A phenylalanine in a loop of TfoX1, a DNA transformation protein from Pseudomonadota, is the landmark of the site addressed by this nanobody (VHH). The structures and binding effects described here are a computer model's estimates, and none has been measured.

Target, possibly one domain of the protein: MSQFVQSLHEVFERMGRIDARRMFGGHGIYHDGRMFALVVKDTLYLKADADTLAEFEKRGLPAFGYEREGRRTEMSYRQAPEEIFEDREEAMRWGRLAWEAALRAAAPKRVRGAAAKKRKGKAR

Starting nanobody, numbered sequentially along the chain: QVQLVESGGGLVQAGGSLRLSCAASGSTISILVVGWYRQAPGKQRDFLAVIYTNGSTNYADSVKGRFTISRDNAKNTAYLQMNSLKVEDTAVYYCAAADLDYDEKDYWGQGTQVTVSS

This is the structural model for those sequences.
């Protein structure tokens, strides 16, 4: 595990405990059992969604995996702003934005339940 | 739900080439991150290569320049082209996939044996 990934425990310390898990040659970054960020080639990307996208776009933060051959948006991750590596309070704020986006998207095993609720909510 | 089936393994002489296939069902491969791993007897499973949804790739140092990951969305299949094979490449090769947007568990194939003889 690289020094960059190890440093993320300190970077996000005000947000709470995080876990880094190896995946596909990089790392998924978890808080409270949900992946809110990923690391590829020592670059940190934060989960984003429709509710938070404007914050990333104001800063010109590029998408990871945004260009698709398919019909829908692919991975909803955007490069983290550099200031979070120097500012614990900004790291907490951006980390919470990402984690809240992850909560809205899906839980690990409860994704099927979340999708069902979404359909049910629409029918109401 | 997602099922992955590897094929294309077999016996090959050192210096030779093989192409492995990973056919997916239950989801379209274009929305998945797909990777290849291998496991030799008595060793841990090693990461080899990944292809992301945007088509970018990454490789373990041990296979850079020799192995190429690709995919064909029309066939719902990912590939691992293995060139300049060495005896130490002998292993069971696995494909794995995940939809990282929904934080689902990784899906794994059953594996395909590659044996490189000198």
């Amino acid at each position: 595990m690289s020094q960059f990934v190890q440093s993320l425990h300190e970077v996000f310390e005000r947000m709470g405990r995080i876990d880094a898990r190896r995946m596909f040659g990089g790392h998924g970054i978890y808080h409270d059992g949900r992946m809110f960020a990923l690391v590829v080639k020592d670059t940190l990307y934060l989960k984003a969604d429709a509710d938070t996208l404007a914050e990333f776009e104001k800063r010109g933060l590029p998408a990871f995996g945004y260009e698709r051959e398919g019909r829908r948006t692919e991975m909803s991750y955007r490069q983290a702003p550099e200031e979070i590596f120097e500012d614990r309070e900004e790291a907490m704020r951006w980390g919470r934005l990402a984690w809240e986006a992850a909560l809205r998207a899906a839980a690990p095993k409860r994704v099927r339940g979340a999708a069902a609720k979404k359909r049910k909510g629409k029918a109401r | 739900q997602v099922q992955l089936v590897e094929s294309g393994g077999g016996l090959v002489q050192a210096g030779g080439s093989l192409r492995l296939s990973c056919a997916a069902s239950g989801s379209t491969i274009s929305i998945l991150v797909v990777g290849w791993y291998r496991q030799a007897p008595g060793k841990q499973r090693d990461f080899l290569a990944v292809i992301y949804t945007n088509g970018s790739t990454n490789y373990a140092d041990s296979v850079k320049g020799r192995f190429t990951i690709s995919r064909d969305n029309a066939k719902n299949t990912a590939y691992l082209q293995m060139n300049s094979l060495k005896v130490e490449d002998t292993a069971v090769y696995y494909c794995a996939a995940a939809d990282l947007d929904y934080d689902e568990k990784d899906y794994w194939g059953q594996g395909t044996q590659v044996t490189v003889s000198s």

That phenylalanine is F24. The binder surrounds it with V33 of CDR1, V50 of CDR2, A96 and A98 of CDR3, and framework residues Y37 and F47, with Y37 also hydrogen-bonding to its backbone. CDR2 extends toward target V40, K41, F64 and G65, while CDR3 lies across target M23, M35, K47 and M75. Each mutant is compared with its parent, the best design up to that point.

N54D, in CDR2, is expected to reduce affinity sharply. The asparagine rests against target G65. The aspartate keeps that contact and adds Y66, but the binder moves and its L100 loses target M75. A negative charge may be unwelcome so near the target's E67 and E74.

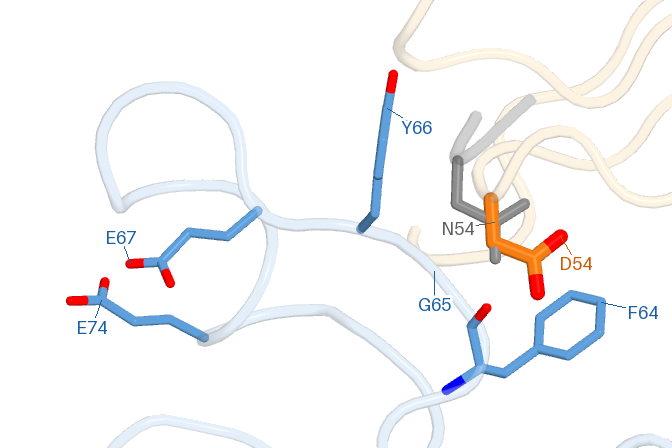
N54D beside target G65, Y66, E67 and E74, with the old side chain gray, the new one orange and target residues blue. Dashes in these pictures mark polar contacts in a single prediction; the description keeps to bonds found in a majority of the models.

With L100Y, in CDR3, predicted affinity falls a long way. The leucine sits among target M23, M35 and M75, and its backbone hydrogen-bonds to Y77. Tyrosine keeps only M23 of these, turning to F24 and L38, and binder D101 loses its backbone bond to target K47. The rigid ring probably fits the methionine cluster less well and displaces the loop.

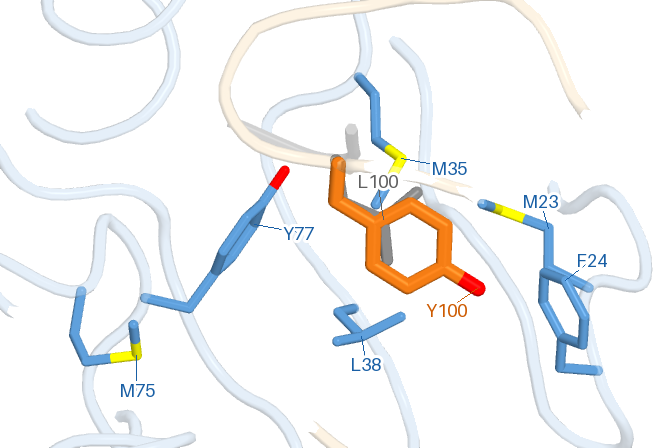
L100Y among target M23, F24, M35, L38 and M75.

The mutant combining S30W in CDR1 and V50Y in CDR2 is expected to be a much weaker binder. In the parent, S30 has no stable contact and V50 touches target F24, whereas the mutant cannot be placed reliably on the target. Tyrosine could crowd F24, but the two mutations cannot be judged separately.

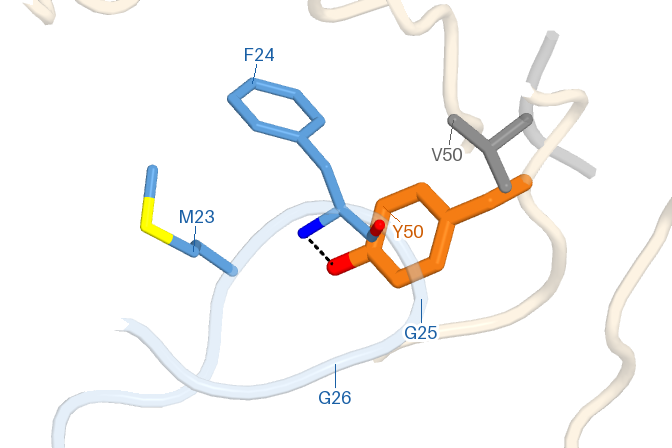
V50Y near target M23, F24 and G25.

Predicted affinity drops steeply with D101G, in CDR3. The aspartate forms a salt bridge with target K47, hydrogen-bonds to K47 and S76, and lies against M75. Glycine only grazes M75, and the binder settles differently, parting its L100 from that methionine. New contacts from binder S30 to target Y66 and from binder Y52 to the F24 backbone apparently cannot replace the charged anchor.

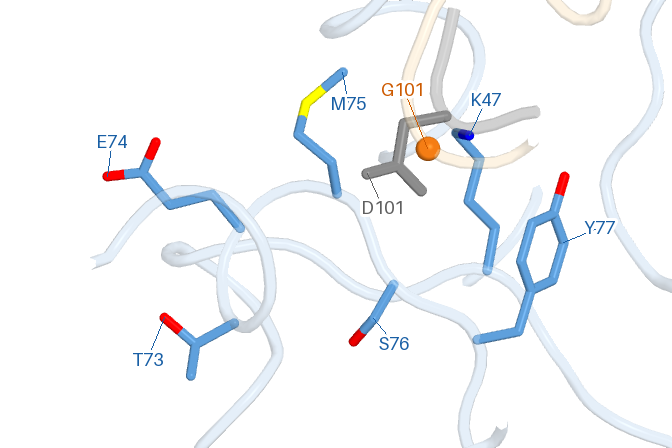
D101G with target K47, M75, S76 and Y77.

Together, N54Y and N58A in CDR2 are expected to reduce affinity greatly. The parent's asparagines touch target G65 and K41 respectively, and the mutant has no dependable binding arrangement. Added bulk at one position or a lost contact at the other could be responsible.

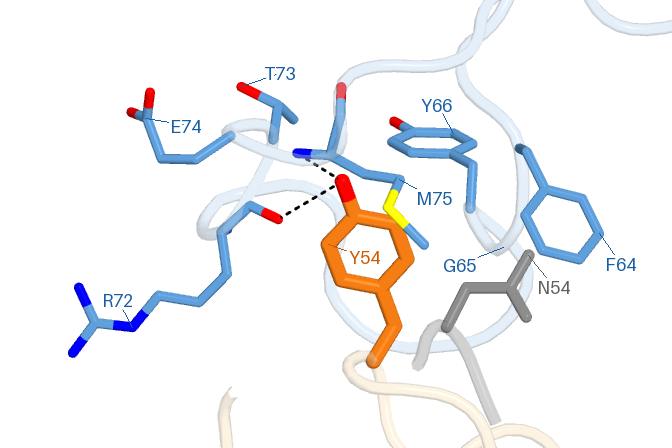
N54Y near target F64, G65 and Y66.

E104Q, in CDR3, is expected to enhance affinity. The glutamate has no lasting contact, but glutamine lies against target R34 and M35 and hydrogen-bonds to the M35 backbone. Binder Y102 also gains a backbone bond to R34, and binder T53 reaches target M75. An amide can donate a hydrogen bond and is easier to bury than a carboxylate, which may explain the gain. This mutant becomes the parent.

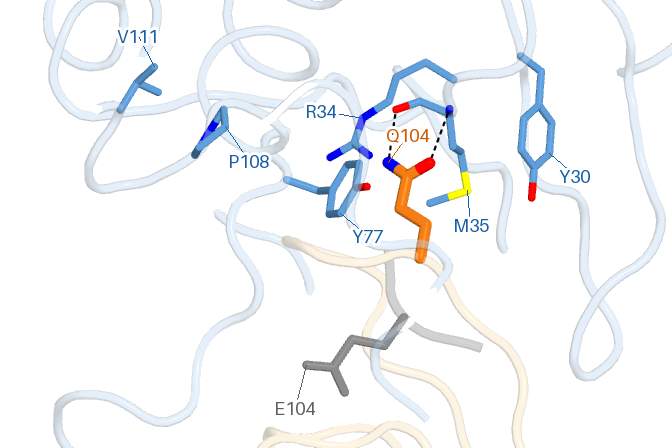
E104Q beside target Y30, R34 and M35.

Q104W, at the same position, is expected to be a weaker binder. Tryptophan touches target M23, Y30 and M35 and hydrogen-bonds to Y30, but gives up glutamine's contact with R34 and its bond to the M35 backbone. The binder is repositioned, and its Y102 loses the bond to R34. The polar connections seem to be worth more than the larger surface.

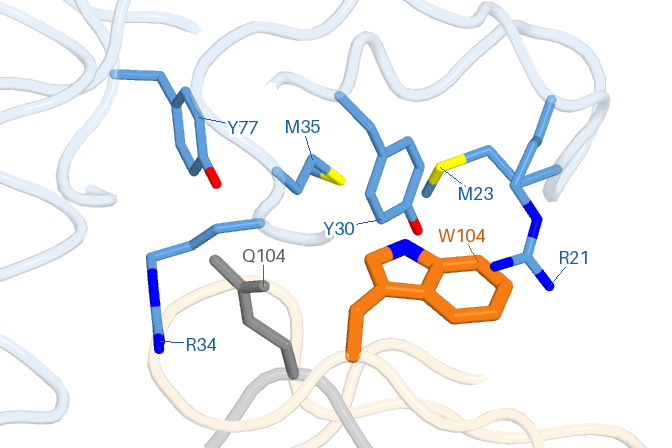
Q104W with target M23, Y30, R34 and M35.

For V34D, in CDR1, predicted affinity falls heavily. The valine only brushes target F24, yet the mutant yields no trustworthy complex. So faint a contact does not explain the result. The valine may instead support the nanobody's own core, where a charge would be disruptive.

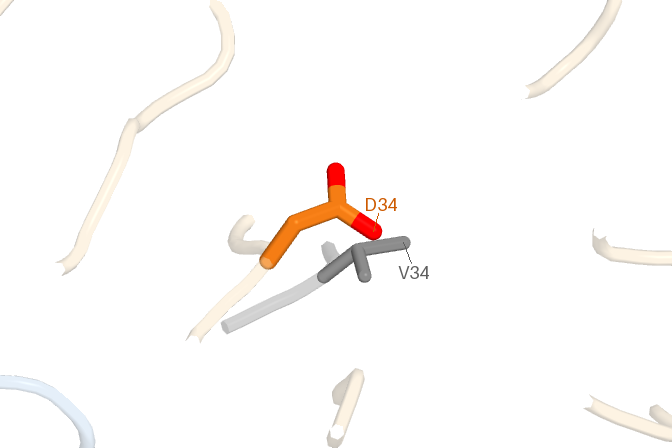
V34D, with no target residue close enough to be drawn.

Predicted affinity rises with Y52W, in CDR2. The parent's tyrosine touches target F64 and M75, while tryptophan spans F24, L38, V40 and F64. Its broader ring probably fills this hydrophobic patch more completely. The binder also adjusts its seat: its D101 trades a backbone bond to target K47 for one to R34, its Y102 meets target A106, and its L100 lets go of target M75 and Y77. The new parent carries Y52W and E104Q.

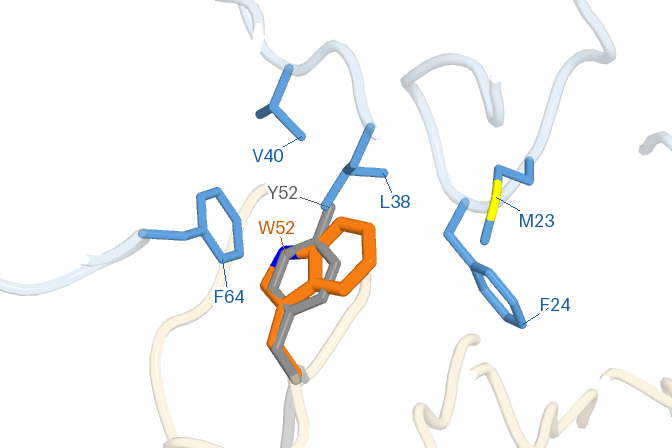
Y52W among target F24, L38, V40 and F64, with the old binder laid onto the new pose.

Y102F, in CDR3, leaves predicted affinity about the same. Both residues bond to target R34 through their backbone and touch target A106, so the hydroxyl appears dispensable. Binder T53 loses target M75 at no evident cost. The parent keeps its tyrosine.

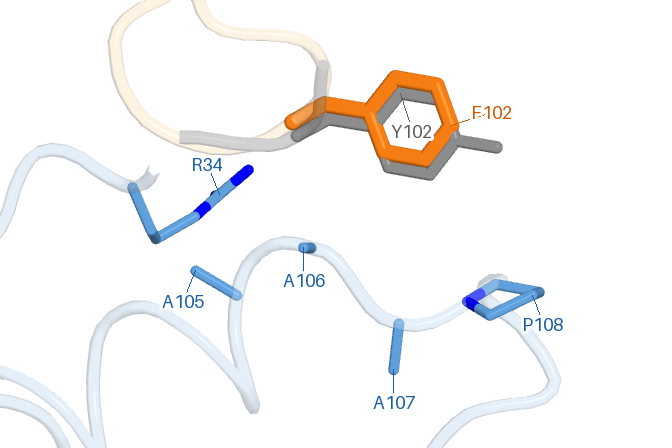
Y102F near target R34, A105 and A106.

V33F, in CDR1, is expected to be a far weaker binder. Phenylalanine touches target F24 just as valine does, but the complex rearranges. Binder W52 loses target F24 and L38, and binder T53 loses target M75. The added ring likely competes for space that the tryptophan needs.

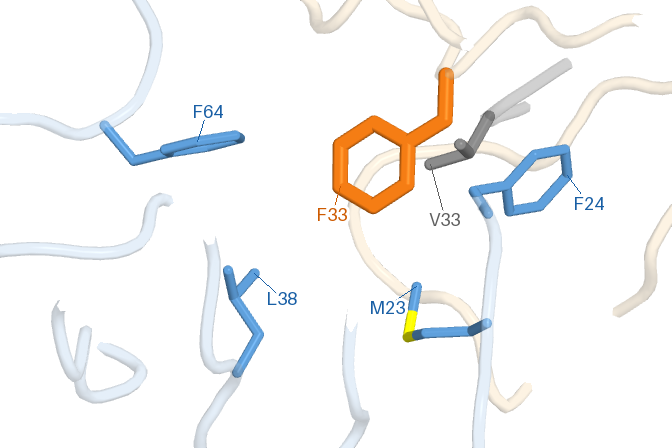
V33F with target M23, F24, L38 and F64.

W52N is expected to reduce affinity severely. It replaces the CDR2 ring that covers target F24, L38, V40 and F64 with a short polar side chain, and no convincing complex emerges. Taken with tryptophan's advantage over tyrosine, this suggests that the patch needs a large nonpolar surface.

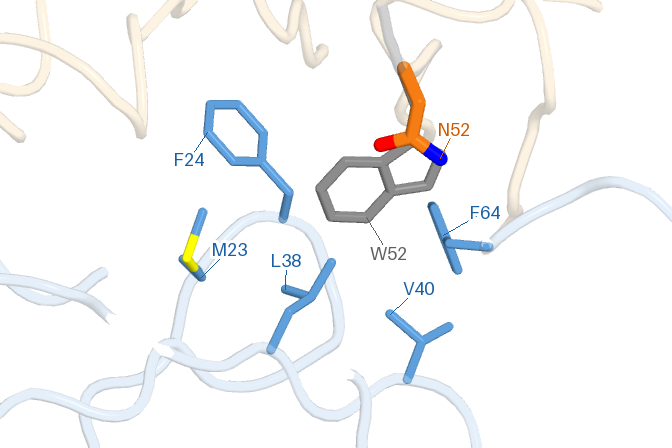
W52N near target F24, L38, V40 and F64, with the mutant laid onto the earlier design's pose.

When D101K and D106M are combined in CDR3, predicted affinity falls. Lysine loses the aspartate's salt bridge to target K47, its backbone bond to R34 and its contact with M75, and merely skims A105. Methionine reaches target F24, where D106 had no steady partner. The binder slides, separating its T53, Y102 and Q104 from target M75, A106 and R34 respectively. Charge reversal near K47 is the likelier cause, given D101G, though neither mutation is tested alone.

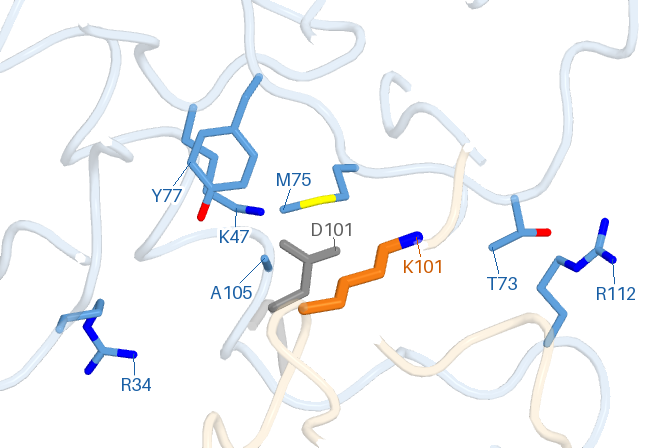
D101K with target R34, K47, M75 and A105.

Q104E restores the starting residue in CDR3 and is expected to reduce affinity. Glutamate still touches target M35, but loses the bond to its backbone and the contact with R34. Binder D101 and Y102 lose their backbone bonds to R34, and Y102 leaves target A106. The neutral amide is thus preferred with either aromatic at binder position 52, despite the target's nearby arginine.

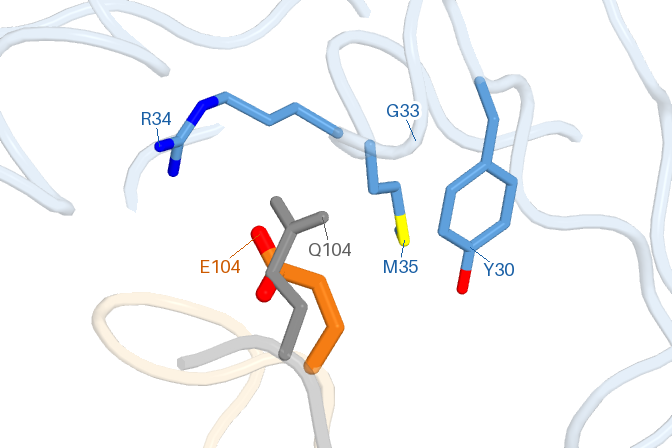
Q104E beside target Y30, R34 and M35.

V50I, in CDR2, is expected to be a much weaker binder. Valine contacts target F24 directly, and with just an extra methylene the binder has no well-defined placement. The pocket around F24 may have no room to spare, which would also fit the result for the mutant containing V50Y.

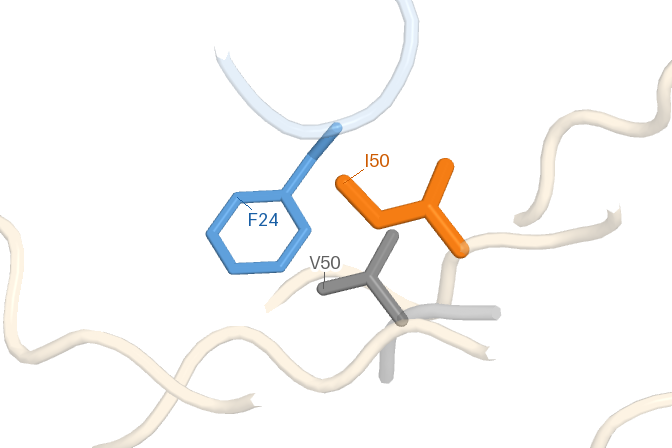
V50I next to target F24.

The pairing of S56I in CDR2 with D106L in CDR3 is expected to enhance affinity. Isoleucine keeps serine's contact with target G65 while offering more nonpolar surface. Leucine reaches target F24, whereas the aspartate had no consistent contact. Extra cover for F24 is a plausible reason, but the credit cannot be divided between the mutations. Both are kept.

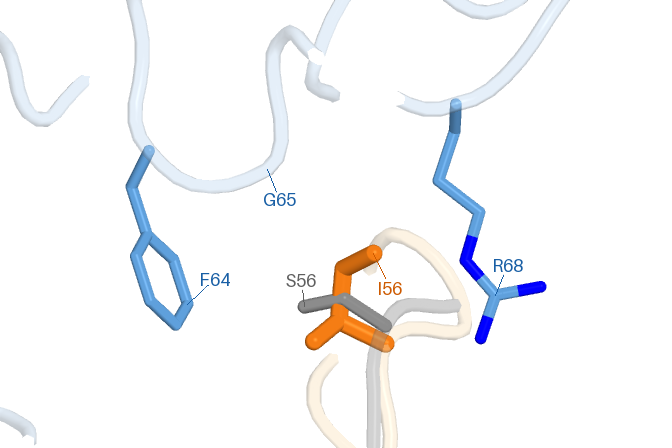
S56I near target F64, G65 and R68.

This last mutant is the best design overall, carrying Y52W, S56I, E104Q and D106L. It is expected to be a much stronger binder than the starting nanobody, and its interface is modelled with confidence.

Final nanobody: QVQLVESGGGLVQAGGSLRLSCAASGSTISILVVGWYRQAPGKQRDFLAVIWTNGITNYADSVKGRFTISRDNAKNTAYLQMNSLKVEDTAVYYCAAADLDYDQKLYWGQGTQVTVSS

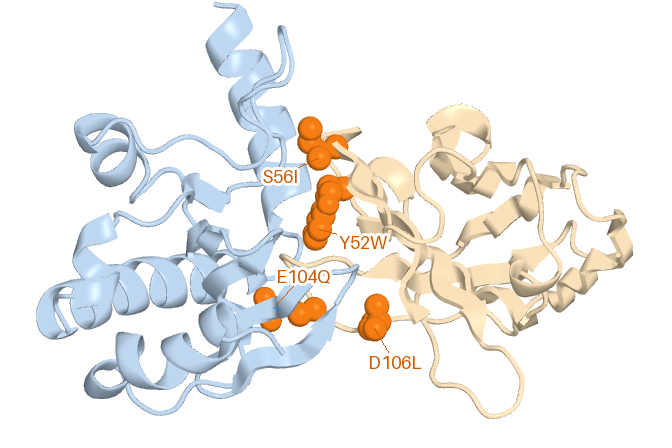
The final complex, with the target pale blue, the binder pale orange and side chains that differ from the start as orange spheres.

The predictions favor a close-fitting hydrophobic pocket for target F24, built from binder V33, Y37, F47, V50, W52 and A98. They favor keeping the small valines at binder positions 33 and 50, and a large aromatic, preferably tryptophan, at 52 to cover target L38, V40 and F64. Binder I56 and L106 add nonpolar contact with target G65 and F24, though they are supported only as a pair.

In CDR3, the modelled preferences are leucine at 100 against target M23 and M35, aspartate at 101 for target K47, and glutamine at 104 for target R34 and M35. Position 102 accepts tyrosine or phenylalanine. The predictions argue against extra bulk at binder positions 33, 50, 100 and 104, negative charge at 34, 54 and 104, a small polar residue at 52, and loss of the acid at 101.